This site on the DUF721 domain-containing protein from Spirochaetales posed a mixed chemical problem: a binder had to cover greasy helical side chains while accommodating the charged and polar groups beside them.

Target sequence: MVLRRLKIDPHDPKNSLGFAWQEIVTERLYPHVKIVDIKMHTLVLRADHPSWAQITMMQQKRIIGELQRRYPSLEITTIQVIT

Starting nanobody, the first reference: QVQLVESGGGSAQPGGSLRLSCAVSGSGFFPLEMGWFRQAPGKQRELVARIDIIEGTTNYADSVKGRFTISRDNGWNTVYLQSNSLKPEDSAVYYCNVEVLNLDYGNDEDYWGQGTQVTVSS

The two are predicted to dock like this:
Amino acid sequence: MVLRRLKIDPHDPKNSLGFAWQEIVTERLYPHVKIVDIKMHTLVLRADHPSWAQITMMQQKRIIGELQRRYPSLEITTIQVIT
Amino acid sequence: QVQLVESGGGSAQPGGSLRLSCAVSGSGFFPLEMGWFRQAPGKQRELVARIDIIEGTTNYADSVKGRFTISRDNGWNTVYLQSNSLKPEDSAVYYCNVEVLNLDYGNDEDYWGQGTQVTVSS
């Protein structure tokens, strides 16, 4: 199967981030918070409940720190959480 | 640091009622689940009632269903156990338990109160 048809680029760090997401947010947040996009140094997340969005933002320092450590080329400096 | 304050214990007659309270305070955490366990002399600690703070779903031991009701306040930092139709076998030390999300590390942590005695006359 051609990777381009599946929209999977193995050299795109966004794909690697998707696989590591559970480790970055840990097990408690993982079922409730999904990656939507990365735009202009912002990681855009969707939470399934306003409380989970609030909890994610309360942890943003930790999450951004992990993103910068693991994926410095993405240059993520902010998080936006939508519901 | 998480701090728990239990109150409302004491003595009751059979058929009586008590209302237990558990207030959570401190910083660096988010409460996820709260509830009560109890331990009578010579017995294992057992679940009594638990509530999910976000969704509000509850879970009760079979021995207390229909008699005990767990609820929470709107601030999500205090839960109550309304304990009706008390029986001598409900006599135990009741411990508040809270499961929290540690906001600095992202892991779950459990915290326990000091315990409050409930004594129902035989």

All structures and binding effects here are model predictions, not experimental findings. Numbering is sequential along each chain, rather than by an antibody scheme. Mutated residues are always the nanobody's, and the residues they touch are the target's.

## Design 1

Leucine replaced Phe30, which lay against target Ile55, and lysine replaced Ile54, which met His49, Ser51 and Trp52. Tyrosine replaced Leu103, on Met58 and Gln59, and glutamine replaced Asp108, salt-bridged to Arg28. The prediction was a far worse binder. No reliable pose emerged, and no mutation could be singled out.

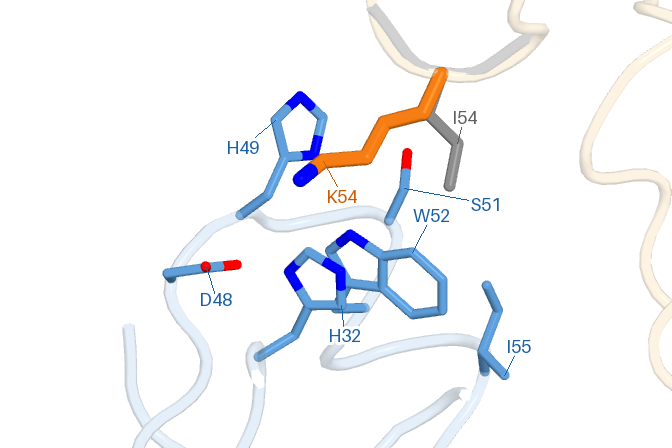
Lysine in place of Ile54, overlaid on the reference pose near His49, Ser51 and Trp52, with the old side chain gray, the new orange and target residues blue. Here and below, any dashes link polar atoms that lie close in one sampled model; the description keeps to bonds found in a majority of the models.

## Design 2

Isoleucines replaced Phe30 and Leu32, which touched Ile55 and Arg28 respectively. Leucine replaced Asp104, which grazed Arg62, and threonine replaced Gly106, whose backbone hydrogen-bonded to Thr26. In predicted binding, this was a large step backward. The complex was too uncertain to interpret.

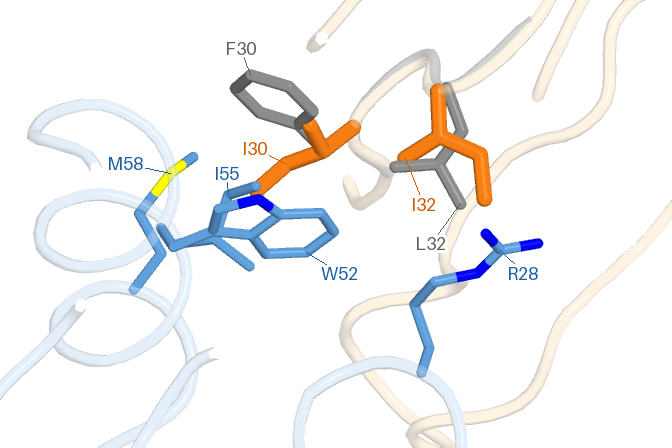
Isoleucines in place of Phe30 and Leu32, overlaid near Arg28, Trp52 and Ile55.

## Design 3

Glutamines replaced Leu32, on Arg28, and Gly106, bonded to Thr26. Asparagine replaced Ile54, beside Trp52, and tyrosine replaced Leu103, on Met58 and Gln59. Modelled affinity was severely compromised, with no dependable pose. Turning two hydrophobic contacts polar may have contributed.

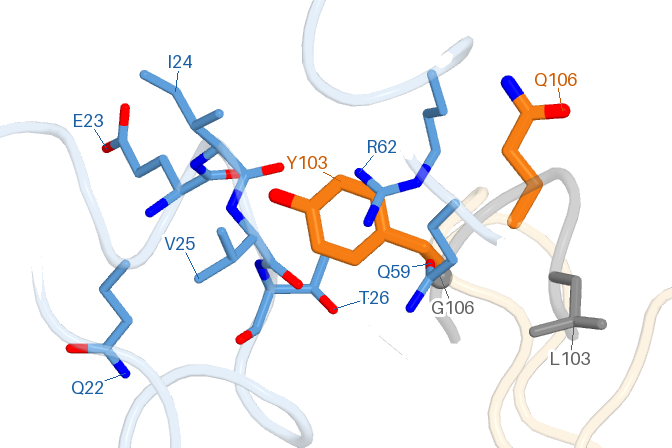
Tyrosine and glutamine in place of Leu103 and Gly106, overlaid near Thr26 and Gln59.

## Design 4

Phenylalanine replaced Leu101 and serine replaced Asp108, both partners of Arg28. Valine replaced Glu33 and aspartate replaced Asn107, neither previously in steady contact. The result was a better predicted binder, which became the reference.

Phe101 reached Leu29, Ile55 and Gln59 as well as Arg28, plausibly because its broad ring covered more surface. Asp107 rested on Thr26 and hydrogen-bonded to the Arg28 backbone. Ser108 lay against Arg28 without the salt bridge, and Val33 brushed it. The unchanged Leu103 exchanged packing on Gln59 for a backbone hydrogen bond to it. The gain belonged to the mutations as a group.

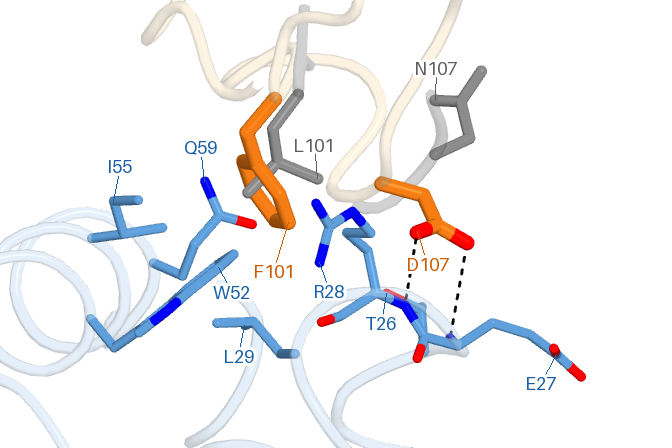
Phenylalanine and aspartate in place of Leu101 and Asn107, with Thr26, Arg28, Leu29 and Ile55.

## Design 5

Leucine replaced Phe30, on Ile55, and isoleucine replaced Leu32, now on Arg28 and Trp52. In computed binding, this fell behind the reference. Leu30 touched Ile55 and Met58, but Ile32 kept only Arg28. Losing Trp52, or the ring at position 30, could have been the cost.

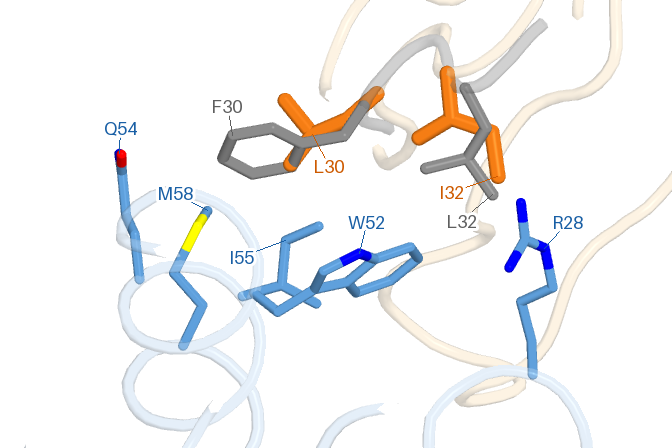
Leucine and isoleucine in place of Phe30 and Leu32, with Arg28, Trp52, Ile55 and Met58.

## Design 6

Proline replaced Val33, which skimmed Arg28, and asparagine replaced Gly106, the backbone partner of Thr26. Expected affinity dropped steeply, and the pose was unresolved. Both mutations restrict the backbone, so either might have distorted a loop.

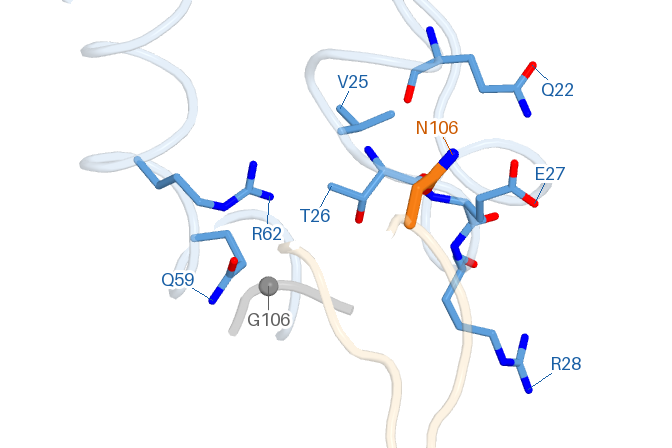
Asparagine in place of Gly106, overlaid near Thr26 and Gln59.

## Design 7

This design had only histidine in place of Phe101, which contacted Arg28, Leu29, Ile55 and Gln59. It was predicted to be a much worse binder and had no trustworthy pose. A smaller, polar ring probably suited the greasy Leu29 and Ile55 poorly.

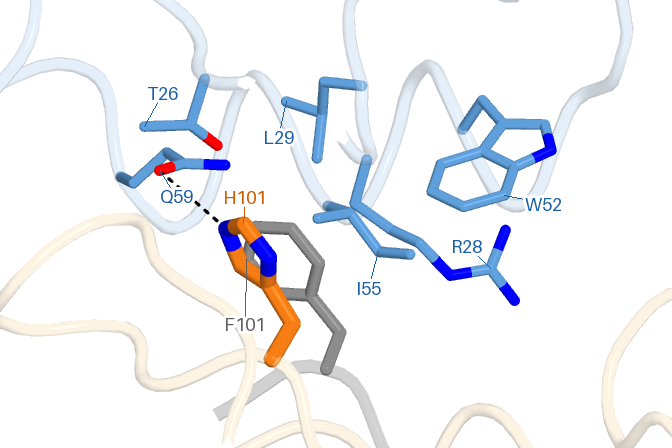
Histidine in place of Phe101, with Arg28, Leu29, Ile55 and Gln59.

## Design 8

The sole mutation was tryptophan in place of Phe30, which touched just Ile55. In modelled binding, it was an improvement, and it became the reference. Trp30 spanned Ser51, Gln54, Ile55 and Met58, suggesting that the larger ring covered helical surface that phenylalanine had left open.

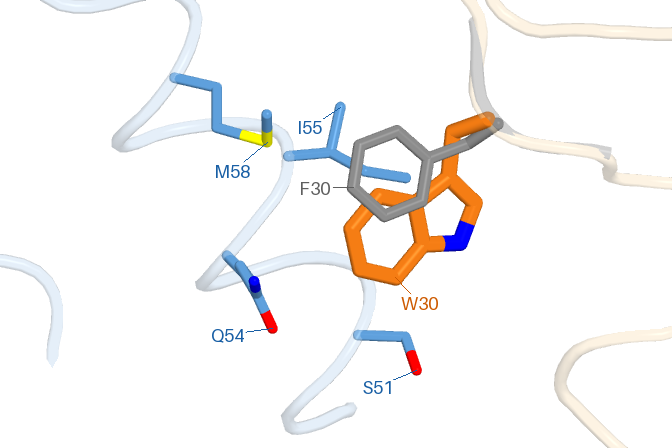
Tryptophan in place of Phe30, with Ser51, Gln54, Ile55 and Met58.

## Design 9

Glycine replaced Ile54, on His49, Ser51 and Trp52, and leucine returned in place of Phe101, which spanned Arg28, Leu29, Ile55 and Gln59. Predicted affinity was badly compromised. No clear pose remained, perhaps because both mutations removed hydrophobic bulk.

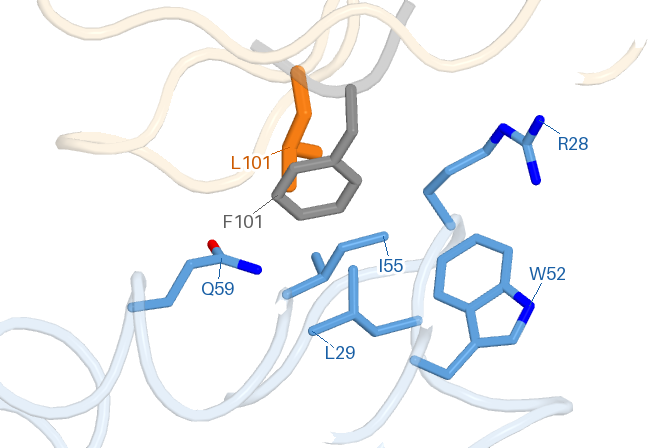
Leucine in place of Phe101, with Arg28, Leu29 and Ile55.

## Design 10

Arginine replaced Leu103, which met Met58 and bonded to Gln59, and phenylalanine replaced Tyr105, which grazed Arg62. The model gave a far worse binder. Arg103 kept both interactions, while Phe105 had no steady partner. These small changes did not explain the drop, although positive charge near target Arg62 might be unfavorable.

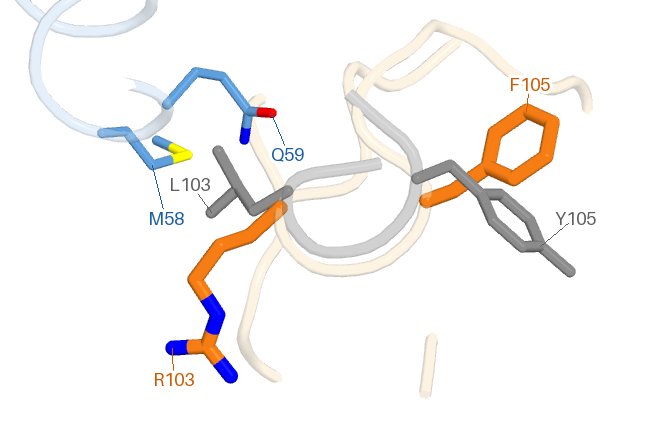
Arginine and phenylalanine in place of Leu103 and Tyr105, with Met58 and Gln59.

## Design 11

Glycine replaced Glu55, which brushed His49, and isoleucine replaced Phe101, on Arg28, Leu29, Ile55 and Gln59. In predicted binding, this was a major setback. Gly55 had no stable contact, and Ile101 held only Arg28 and Leu29. Elsewhere, Trp30 lost Ser51, Leu103 lost its Gln59 bond and Asp107 no longer packed on Thr26. The ring may have helped seat the wider interface.

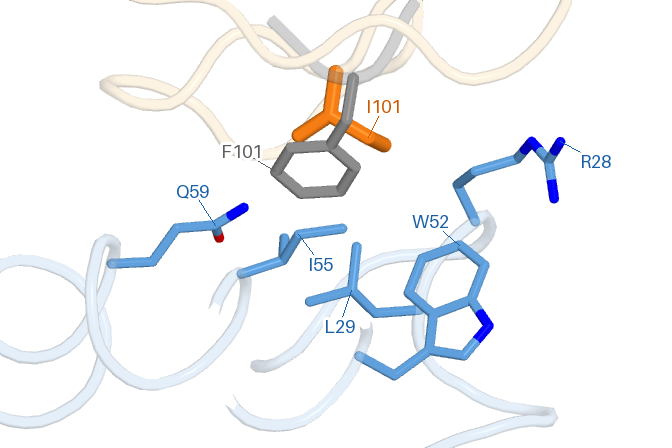
Isoleucine in place of Phe101, with Arg28, Leu29, Ile55 and Gln59.

## Design 12

Lysine replaced Glu55, at the edge of His49, and glutamate replaced Asp107, which met Thr26 and the Arg28 backbone. Computed affinity was compromised. Lys55 found no lasting partner, and Glu107 merely grazed Thr26, without the hydrogen bond. Glutamate was perhaps too long, though the charge reversal could also have mattered.

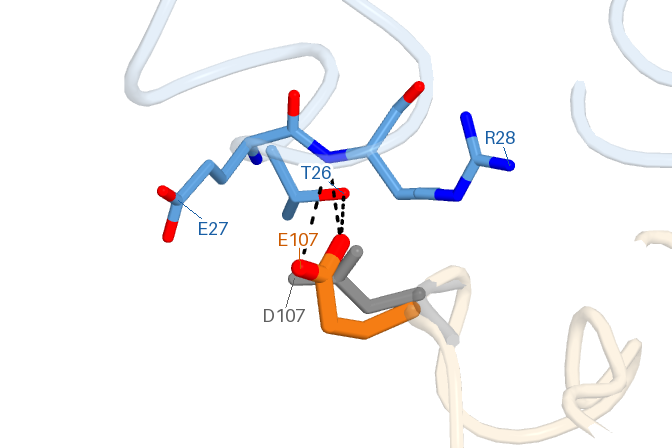
Glutamate in place of Asp107, with Thr26, Glu27 and Arg28.

## Design 13

Arginine in place of Gly106, whose backbone bonded to Thr26, was tested alone. It made a much worse predicted binder, with no credible pose. The loop likely needed glycine's flexibility or lacked room for a side chain there.

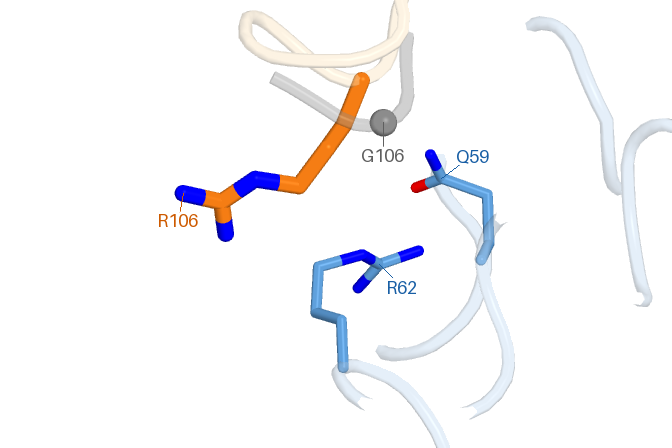
Arginine in place of Gly106, with Gln59 and Arg62.

## Design 14

Leucine replaced Ile53 and asparagine replaced Asp110, neither of which steadily touched the target. In expected binding, this improved on the reference and was carried forward. Neither new residue made a steady contact, so the interface offered no explanation; an effect on loop shape was possible.

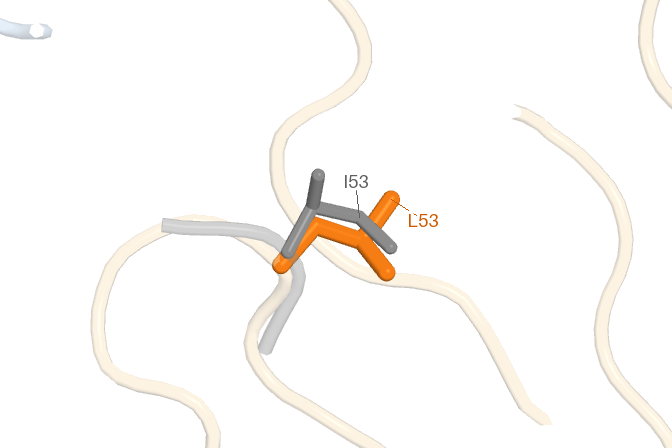
Leucine in place of Ile53, with no target residue close enough to draw.

## Design 15

Asparagines replaced Glu55, near His49, and Asp107, on Thr26 and Arg28. Tyrosine replaced Glu99, salt-bridged to Arg28, and glutamine replaced Gly106, bonded to Thr26. Modelled affinity fell sharply, leaving no firm pose. Losing acidic groups near Arg28, or the glycine, could have been responsible.

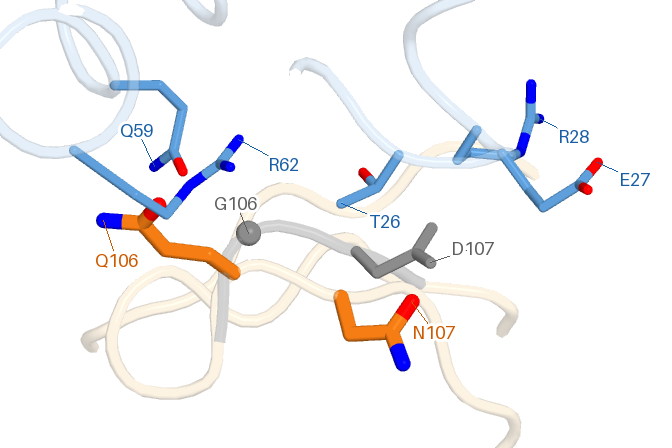
Glutamine and asparagine in place of Gly106 and Asp107, overlaid near Thr26 and Arg28.

## Design 16

Asparagine replaced Leu32, on Arg28 and Trp52, and valine replaced Ile54, on His49, Ser51 and Trp52. The prediction was a far worse binder that could not be placed reliably. Both mutations may have thinned the hydrophobic cover over Trp52.

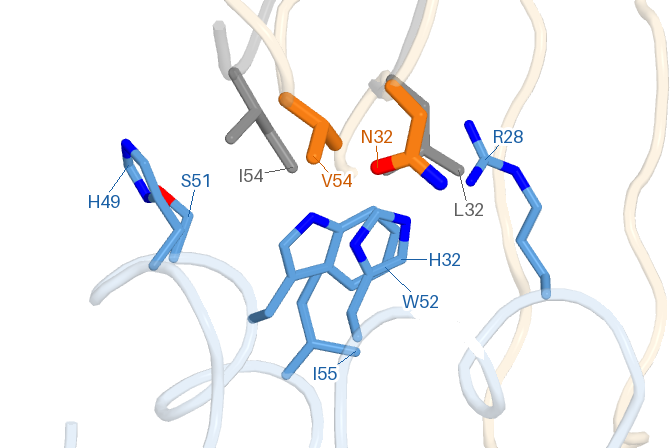
Asparagine and valine in place of Leu32 and Ile54, overlaid near Arg28, His49 and Trp52.

## Design 17

This design had serine in place of Glu55, which only skimmed His49. In predicted binding, it was neither a clear gain nor a loss, and the reference stood. Ser55 made no steady contact, suggesting that the glutamate's touch had mattered little.

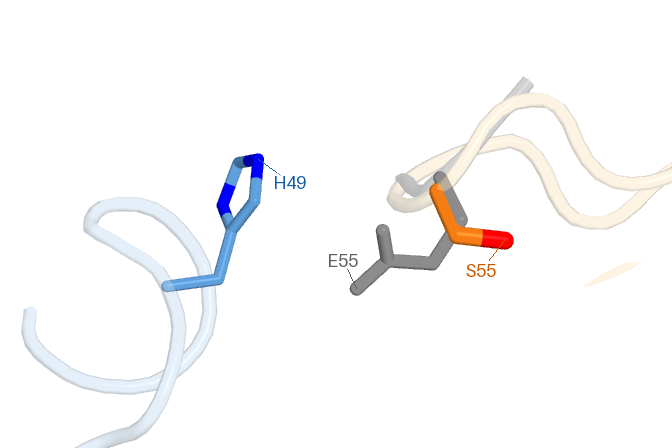
Serine in place of Glu55, with His49.

## Design 18

Phenylalanine replaced Leu32, on Arg28 and Trp52, and leucine replaced Tyr105, which brushed Arg62. Computed affinity was heavily compromised, and the pose was uncertain. A ring might have crowded position 32, but the loss of Tyr105 could not be ruled out.

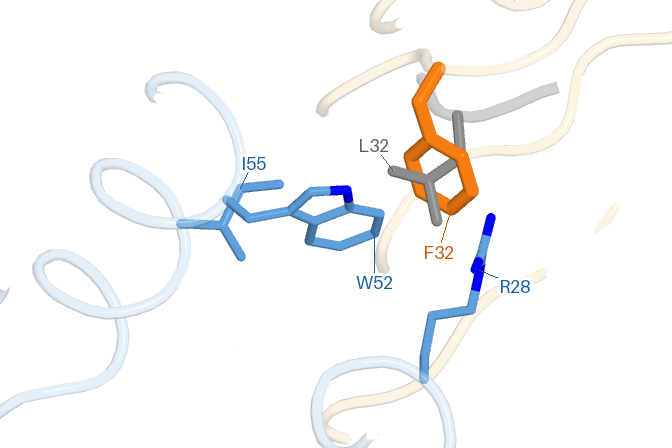
Phenylalanine in place of Leu32, with Arg28, Trp52 and Ile55.

## Design 19

Phenylalanines replaced Leu32, on Arg28 and Trp52, and Gly106, bonded to Thr26. Tyrosine replaced Val33, which grazed Arg28, and isoleucine replaced Glu99, its salt-bridge partner. This was modelled as a much worse binder, without a convincing pose. Added bulk and the loss of the acid were both plausible causes.

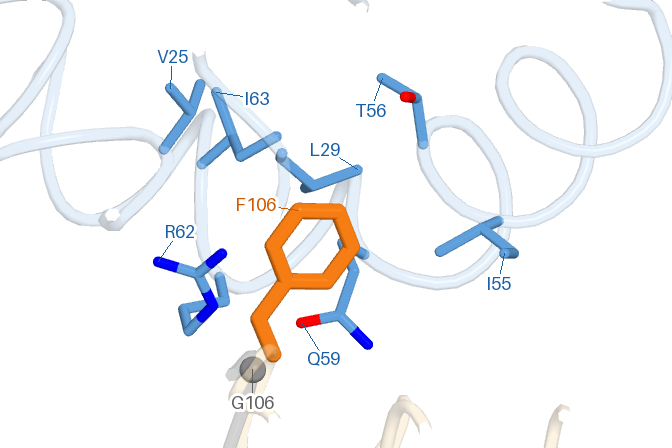
Phenylalanine in place of Gly106, overlaid near Val25, Leu29 and Gln59.

## The final design

Design 14 was the best overall, carrying Trp30, Val33, Leu53, Phe101, Asp107, Ser108 and Asn110. It was predicted to bind far better than the start, with moderate confidence in its interface.

Final sequence: QVQLVESGGGSAQPGGSLRLSCAVSGSGFWPLVMGWFRQAPGKQRELVARIDLIEGTTNYADSVKGRFTISRDNGWNTVYLQSNSLKPEDSAVYYCNVEVFNLDYGDSENYWGQGTQVTVSS

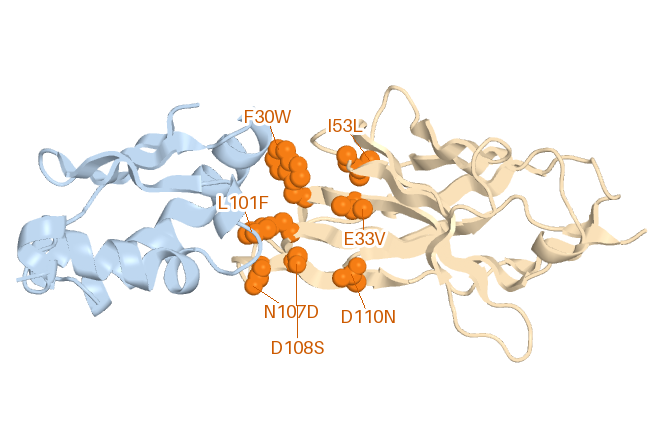
The final complex, with the target pale blue, the nanobody pale orange and side chains differing from the start as orange spheres.

The predictions favored large hydrophobic rings at two nanobody positions: tryptophan at 30, across target Ser51, Gln54, Ile55 and Met58, and phenylalanine at 101, between Arg28, Leu29, Ile55 and Gln59. Aliphatic side chains completed the surface, with Leu32 and Ile54 on target Trp52 and Leu103 on Met58, although these were never mutated alone.

At the target's loop, the favored arrangement had Glu99 paired with Arg28, the short Asp107 bonded to that arginine's backbone, Ser108 alongside and Gly106 bonded to Thr26. Nanobody position 55 tolerated serine. The clearest things to avoid were histidine at 101 and arginine at 106; more broadly, every design that gave up Phe101 or Gly106 was predicted to bind far worse.